The target surface covered here is a stretch of largely hydrophobic helix, bordered by strand and loop residues that include several acidic side chains. It belongs to a bacterial polymerase nucleotidyl transferase domain-containing protein, and the binder is a helical miniprotein of 70 residues. Every structure and every gain, loss or tie described here is computed, not measured.

Target sequence: MAAEKTKLIKTIDKFIKETNKRFAIKRVVLFGSFVDGRYKKYSDIDLAVVSDGFKNMNYFDRLVALGTIAWKTKTTEIEALGFTEKEYKKADDMDILGEIKKNGKIIYENTALYRRNKDSAK

Starting binder: MKIEKYLEKYNRIKKNFRKKKSILLDRLNYLEKNNGGDNEAIDFVKILLKALRQQFKMEIFKLFRKFEKQ

Folding the sequences together gives this model.
């Protein structure tokens, strides 16, 4: 098992844990590796954070809040975008979120009301 | 859209980004000039610069998608 993949997972988990304290996360989607040529060294980890905690925040303020969390957790290689569930559901191919939904990978999902572990019920 | 209109909008977005970036870089320069200054303030300006860059990327992505769908 590559030590770099373990470090990546720990970095993401630390960021998500701290972010979840301020913004009740519904899901997190990993992207960028499909769009920006992730074959570069692991200098940037692109995440889309979906939370209704962003409801009253413009996009720039969301970026600042998430960037602040990354700084505080020493996970500044994470570049996070923030979206609401409504924005996530309605996104189309004209916005980056539509591309993220289509080509990204959900790596965290809050299933307190919905059991995500459906034993391959995919 | 036509390429002239795309370039016009691209330059407008880029000009706005450069203006905001210049303001933040000037602030960063003042803060760093006094070695041992307020490290928290320096870090916050760096956070703002990163957020501004991310916003620029999002705006350019959307513009390119519109151009792609001519």
């Amino acid at each position: 098992m590559a030590a770099e993949k373990t470090k990546l997972i720990k970095t993401i988990d630390k960021f998500i844990k701290e972010t979840n304290k301020r913004f009740a996360i519904k899901r997190v989607v990993l992207f960028g590796s499909f769009v920006d040529g992730r074959y570069k060294k692991y200098s940037d980890i692109d995440l889309a954070v979906v939370s209704d905690g962003f409801k009253n925040m413009n996009y720039f303020d969301r970026l600042v809040a998430l960037g602040t969390i990354a700084w505080k957790t020493k996970t500044t290689e994470i570049e996070a975008l923030g979206f609401t569930e409504k924005e996530y559901k309605k996104a189309d191919d004209m916005d980056i979120l539509g591309e993220i939904k289509k080509n990204g990978k959900i790596i965290y999902e809050n299933t307190a009301l919905y059991r995500r572990n459906k034993d391959s019920a995919k | 859209m036509k390429i002239e209109k795309y370039l016009e909008k691209y330059n407008r977005i880029k000009k706005n980004f450069r203006k905001k970036k210049s303001i933040l870089l000037d602030r960063l320069n003042y803060l760093e000039k006094n070695n041992g200054g307020d490290n928290e303030a320096i870090d916050f300006v760096k956070i703002l610069l990163k957020a501004l860059r991310q916003q620029f990327k999002m705006e350019i992505f959307k513009l390119f998608r519109k151009f792609e769908k001519q």

The binder's second helix runs from the target's Trp71, past Val64 and Phe60, to the loop around Asp95. Each candidate is compared with its parent, the best design so far.

After R65Q, how well is the binder predicted to bind?

Result: Probably far less well than before. The binder's Arg65 hydrogen-bonds to the backbone of the target's Asp93, whereas the glutamine candidate cannot be placed reliably on the target. Glutamine is shorter and uncharged, so this acidic loop may need arginine's reach and charge. The parent stays.

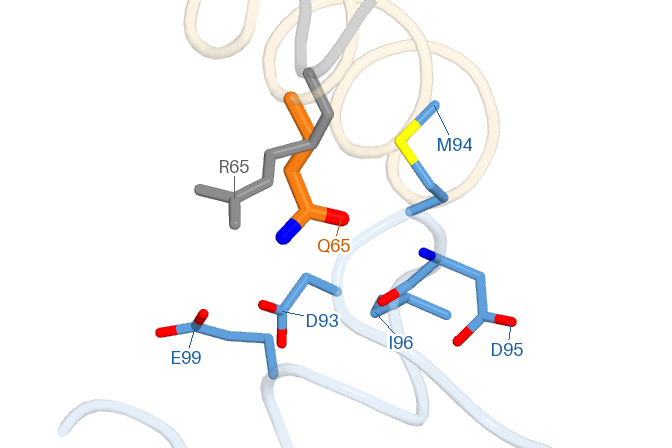
R65Q near the target's Asp93, Asp95 and Glu99, with the old side chain gray, the new one orange and target residues blue. Here and below, any dashes link polar atoms that lie close in one sampled model; a bond that most other predictions lack is treated as absent in the text.

If the parent acquires D43N and Q55L, which way does predicted binding move?

Result: Upward, most likely. The binder's Asn43 still rests against the target's Trp71, though without aspartate's hydrogen bond. Leu55, like the glutamine before it, lies on the target's Phe60, and a hydrocarbon side chain plausibly suits that ring better. At the target's Glu79, the binder's Arg53 gains a salt bridge while Gln54 stops packing. Neither change can take sole credit, and both enter the new parent.

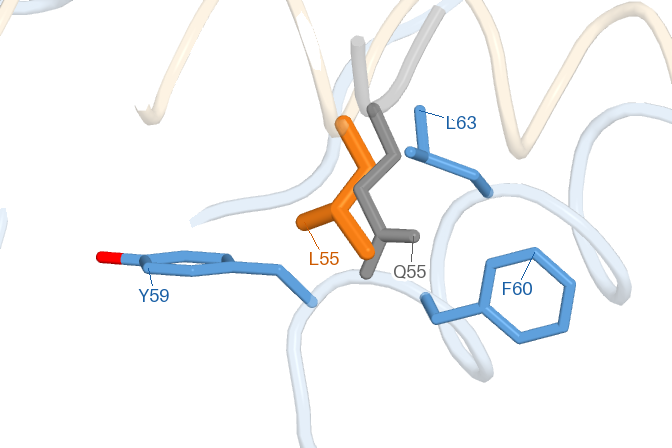
Q55L beside the target's Tyr59, Phe60 and Leu63.

With A51L and R53L, is predicted binding stronger or weaker?

Result: Much weaker. In the parent, the binder's Ala51 sits against the target's Phe60 and Leu63, and Arg53 pairs with the target's Glu79. The candidate has no dependable docking position. Leucine may crowd the space that alanine fills, but the charge at 53 goes too, so the causes cannot be separated. Both changes are dropped.

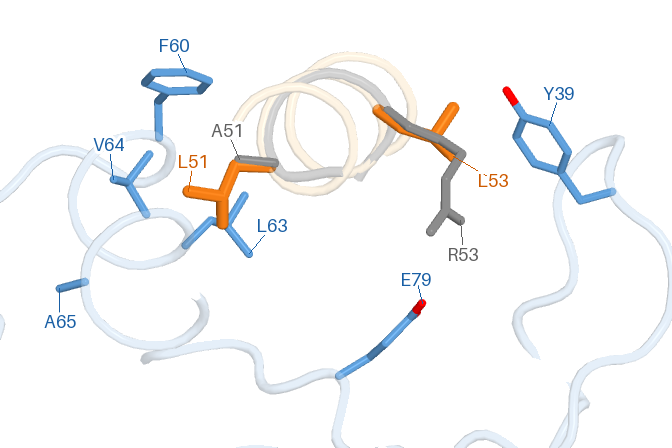
A51L and R53L overlaid on the parent's pose, near the target's Phe60, Leu63 and Glu79.

If the binder carries R53H, is it expected to bind more strongly?

Result: No, binding stays about the same. The binder's Arg53 bridges to the target's Glu79, while histidine makes no lasting contact. That bridge appears dispensable, which casts suspicion on A51L in the previous candidate. The parent keeps arginine.

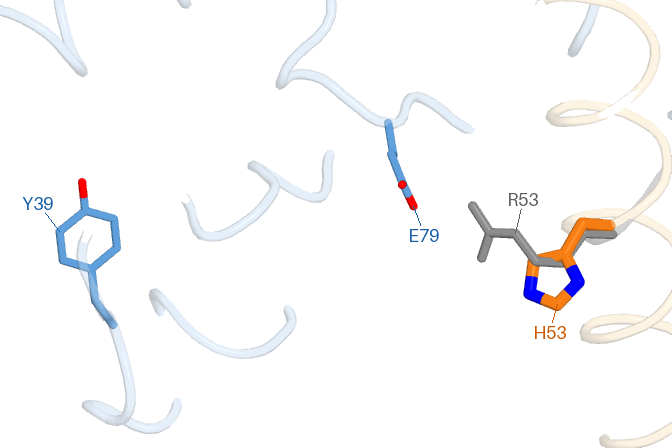
R53H with the target's Tyr39 and Glu79.

What does I47N do to predicted affinity?

Result: It lowers it sharply. The binder's Ile47 nestles among the target's Val64, Gly67, Thr68 and Trp71, and with asparagine the complex no longer takes a trustworthy shape. Glycine leaves a hollow on a helix surface that a nonpolar side chain can fill, whereas an amide would probably be buried without good hydrogen-bond partners. Isoleucine stays.

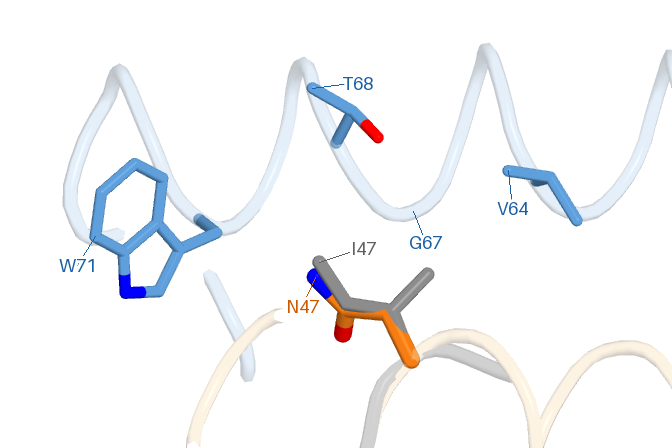
I47N superimposed on the parent's pose, among the target's Val64, Gly67, Thr68 and Trp71.

What does K21P do to the strength of the modelled complex?

Result: It weakens it greatly. Position 21 lies in the binder's first helix, and neither lysine nor proline there holds a contact with the target. The binder's Leu52 even gains packing on the target's Phe60, so the contacts do not explain the loss. Proline lacks the backbone NH that a helix relies on and may distort the binder's fold. The change is discarded.

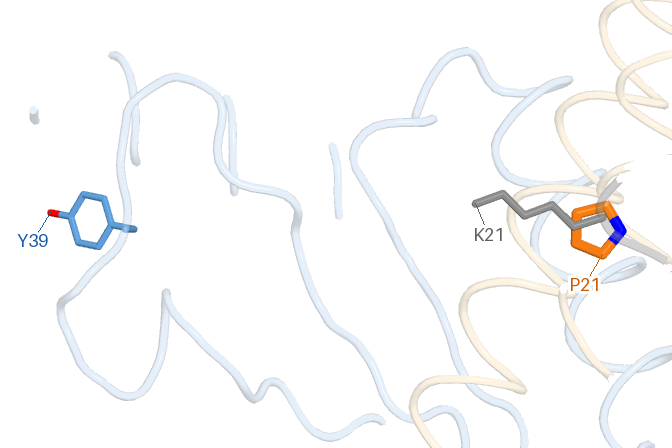
K21P with the target's Tyr39.

How well should the binder hold after A51T and F61Y?

Result: Probably much less well. The parent's Ala51 touches the target's Phe60 and Leu63, and its Phe61 lies over the target's Asp95, Ile96 and Glu99. The candidate's placement is uncertain. Threonine brings branching and polarity to a close hydrophobic contact, and tyrosine adds a hydroxyl that needs room and a partner. Either could be responsible, and neither is kept.

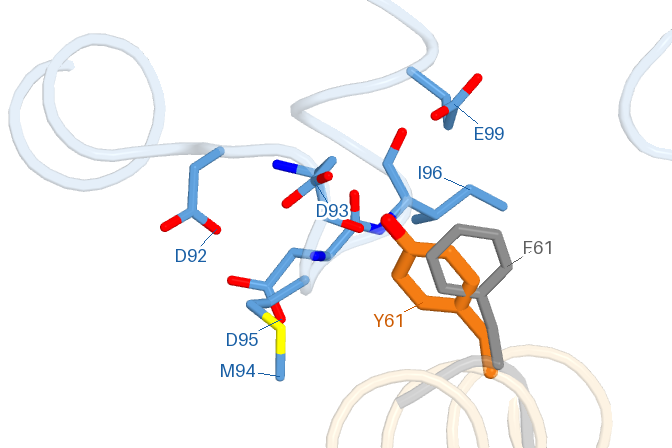
F61Y laid onto the parent's pose, near the target's Asp95, Ile96 and Glu99.

Suppose the parent takes A51R alone: where does predicted binding go?

Result: Steeply downward, most likely. Alanine's methyl group fits against the target's Phe60 and Leu63, but arginine yields no convincing complex. This isolates binder position 51 as sensitive. Every replacement tried is larger than alanine, so lack of room is a reasonable inference. Alanine remains.

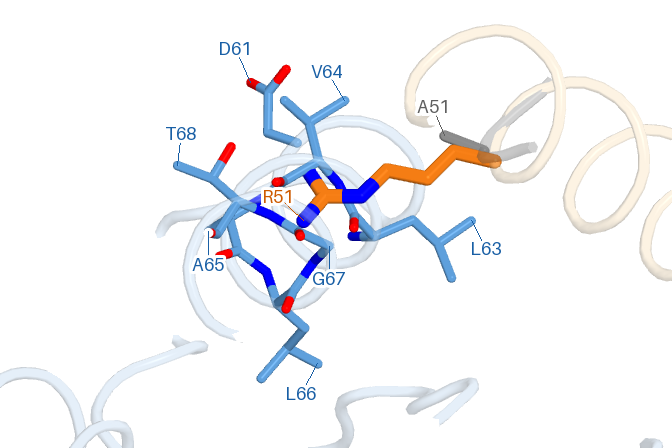
A51R set onto the parent's pose, beside the target's Leu63, Val64 and Gly67.

Is the I47K candidate predicted to be a stronger or a weaker binder?

Result: Far weaker. The binder gives up isoleucine's fit between the target's Val64 and Trp71, and no reliable arrangement replaces it. Lysine has a hydrocarbon stem, but its charged tip is costly to bury. Together with asparagine, it suggests that this hollow wants a nonpolar occupant. The parent is unchanged.

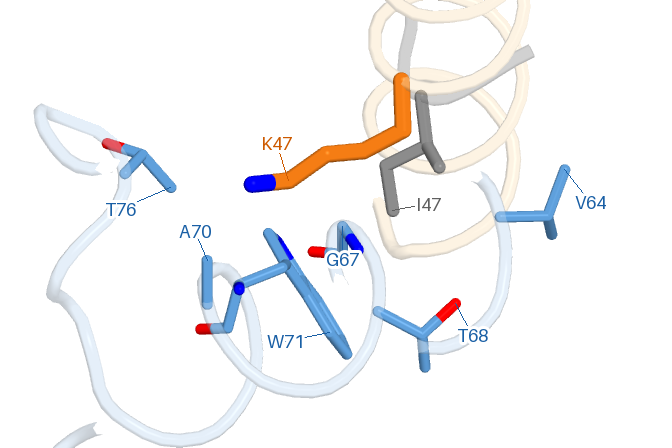
I47K overlaid on the parent's pose, with the target's Val64, Gly67, Thr68 and Trp71.

Would K50R with K62M strengthen predicted binding?

Result: No, it would weaken instead. The binder's Arg50 keeps lysine's packing on the target's Glu79 and adds hydrogen bonds to the backbone of Thr76 and Ile78. Met62, however, loses lysine's salt bridge to the target's Asp95 and finds no steady partner, while the binder's Met58 leaves the target's Phe83. The losses may outweigh the new bonds, though the changes are not separated. Neither goes forward.

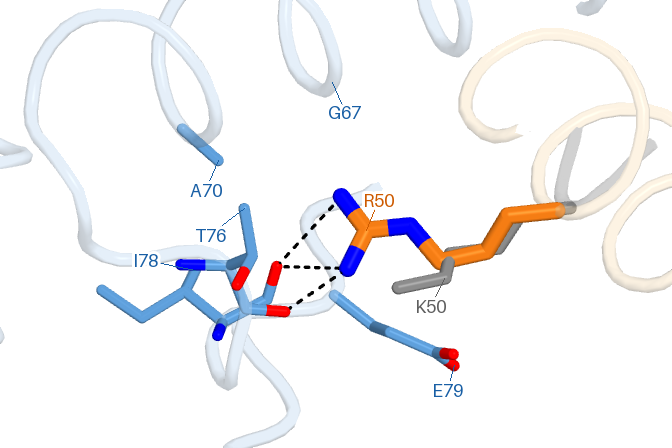
K50R near the target's Thr76, Ile78 and Glu79.

How does L48K affect the expected affinity?

Result: It raises it. The binder's Leu48 touches the target's Phe60 and Val64, while lysine touches only Phe60, so the contacts alone do not account for the gain. Perhaps the position is partly exposed, letting lysine's stem lie on the ring while its charge stays in water. This candidate becomes the parent.

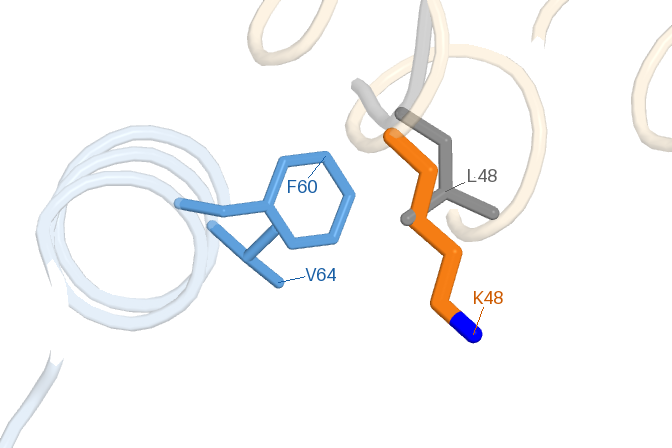
L48K beside the target's Phe60 and Val64.

What happens to the modelled complex with K62L?

Result: It weakens greatly. The binder's Leu62 packs against the target's Asp95 and Ile96, but lysine's salt bridge to Asp95 is gone. The binder's Met58, Phe61 and Arg65 also lose packing on the target's Phe83, Asp95 and Met94, respectively, although Ala51 picks up the target's Val64. As with methionine, a nonpolar side chain seems a poor substitute for charge here. Lysine stays.

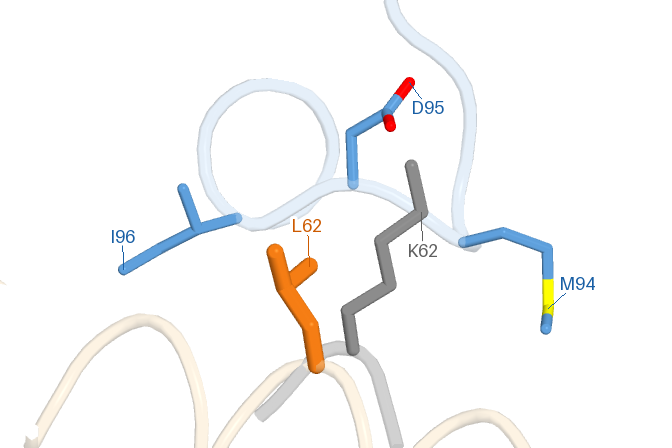
K62L with the target's Met94, Asp95 and Ile96.

After I47V and K62R, how well is the binder expected to bind?

Result: Probably about as well as before. The binder's Val47 keeps the target's Val64 and Gly67 and trades Trp71 for Thr68, while Ala51 gains the target's Val64. Arg62 preserves the salt bridge to the target's Asp95. Each change conserves the chemistry of its position, which may be why the pair is tolerated. The parent stands.

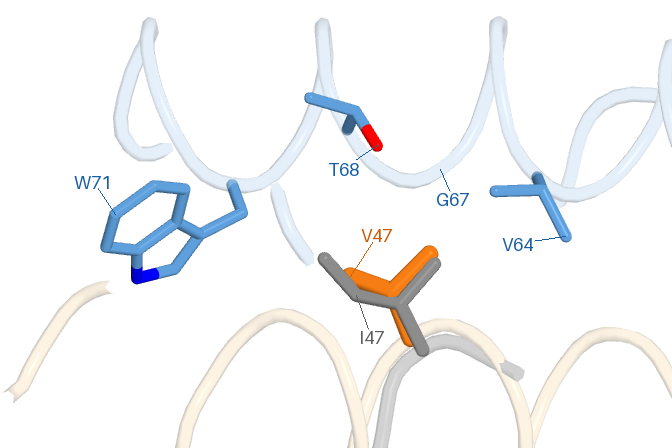
I47V among the target's Val64, Gly67, Thr68 and Trp71.

If I3M and E40D enter the parent, which way does predicted binding go?

Result: Probably nowhere. Position 3, in the binder's first helix, has no lasting target contact as either isoleucine or methionine. At binder position 40, aspartate leans on the target's Trp71 as glutamate does. The interface hardly changes, and neither change is adopted.

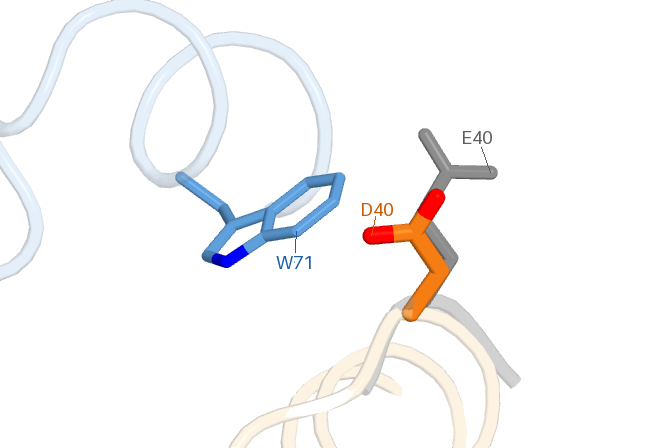
E40D next to the target's Trp71.

Do K50E and K69R make predicted binding stronger or weaker?

Result: Weaker. In the current parent, the binder's Lys50 packs on the target's Glu79 and forms a salt bridge with it. Glu50 instead puts a negative charge beside that acid. Arg69 rests on the target's Met94 as lysine does, so repulsion at 50 is the likelier cause, though it is not isolated. Both are set aside.

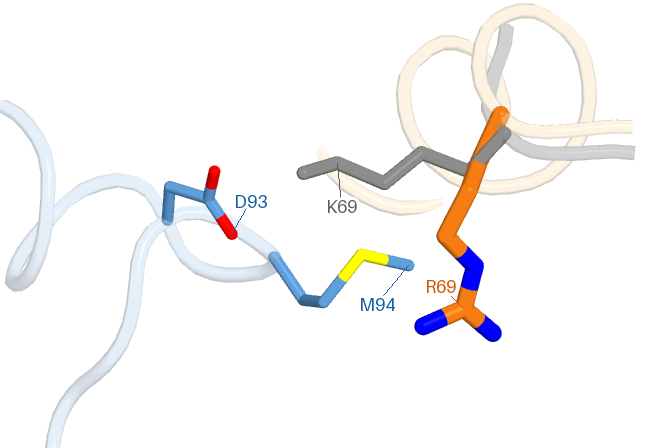
K69R near the target's Asp93 and Met94.

Would a binder carrying K50S be predicted to hold more tightly?

Result: No, about equally. Serine at binder position 50 gives up both the packing and the salt bridge with the target's Glu79, at little apparent cost. The binder's Arg53 is still available to balance that acid, and losing an attraction may matter less here than adding a repulsion. The parent retains lysine.

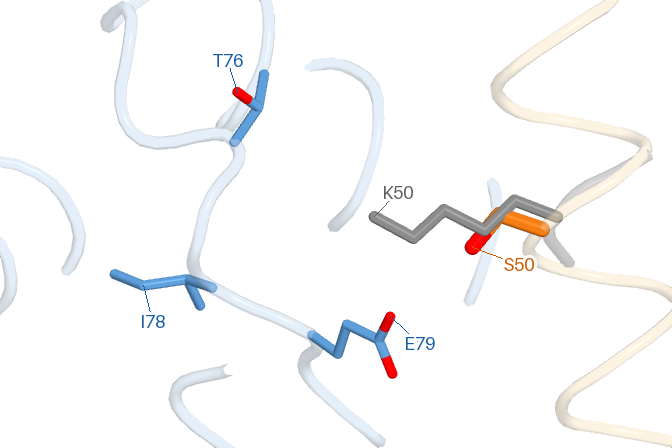
K50S with the target's Thr76, Ile78 and Glu79.

What do K48R and R65F do to computed affinity?

Result: They lower it sharply. The binder's Arg48 keeps lysine's contact with the target's Phe60. The parent's Arg65 bonds to the target's Asp93 backbone, packs on Met94 and pairs with Glu99, whereas phenylalanine only grazes that region. The binder's Gln54, Lys62 and Lys66 also lose their respective holds on the target's Glu79, Asp95 and Met94, though Ala51 gains Val64. Given R65Q, losing Arg65 is the more plausible cause, but this pair cannot prove it. Neither change is retained.

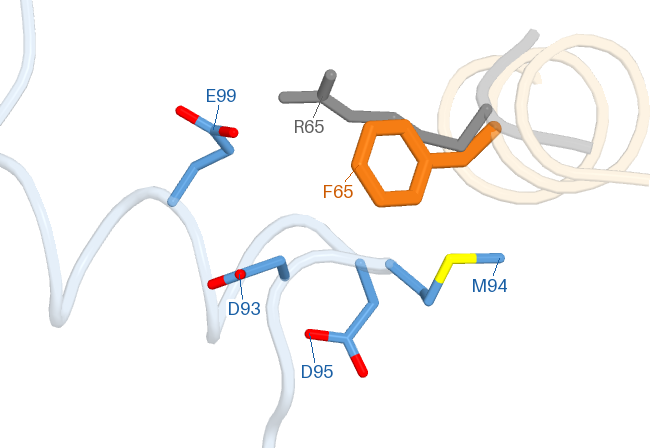
R65F near the target's Asp93, Met94, Asp95 and Glu99.

What does E40S do to the predicted strength of the complex?

Result: Nothing notable. The binder's Glu40 rests on the target's Trp71, and serine hardly reaches it. This contact at the end of the interface seems to contribute little. The parent keeps glutamate.

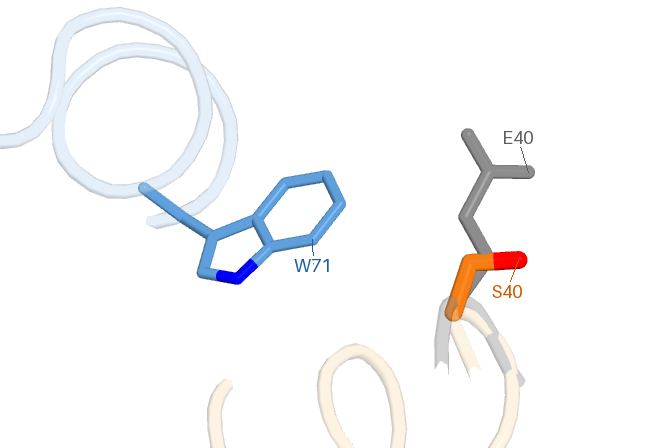
E40S beside the target's Trp71.

The best design overall carries D43N, L48K and Q55L. It is predicted to bind far better than the starting binder, and its interface is modelled with confidence.

Final binder: MKIEKYLEKYNRIKKNFRKKKSILLDRLNYLEKNNGGDNEAINFVKIKLKALRQLFKMEIFKLFRKFEKQ

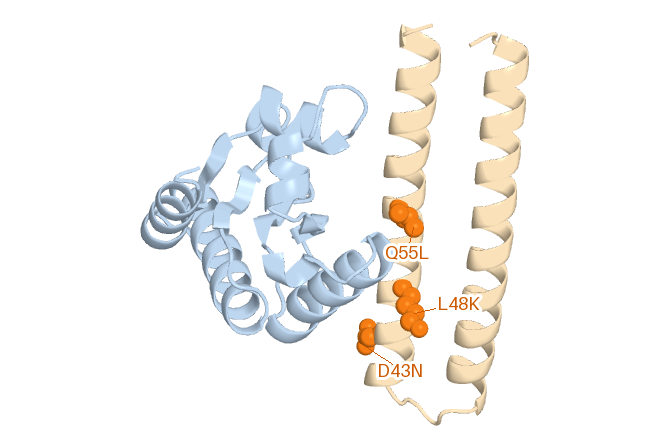
The whole final complex, with the target pale blue, the binder pale orange and the side chains that differ from the start as orange spheres.

What, then, does this target want? Along its hydrophobic helix, the predictions favor a branched nonpolar side chain at binder position 47, over the target's Val64 and Gly67, and a small alanine at 51, against Phe60 and Leu63. They also favor lysine over leucine at binder position 48, and Asn43 together with Leu55. At the target's acidic loop, they favor a positive charge at binder position 62 for Asp95, and arginine at 65 for the Asp93 backbone and Glu99. The binder's Met58 and Phe61 cover the target's Ile96, though neither is tested alone.

Binder positions 40, 50 and 53 appear more forgiving, each able to give up its contact singly. The predictions argue against polar or charged residues at 47, bulk at 51, loss of positive charge at 62 or 65, proline at 21 in the first helix and, less certainly, an acid facing the target's Glu79.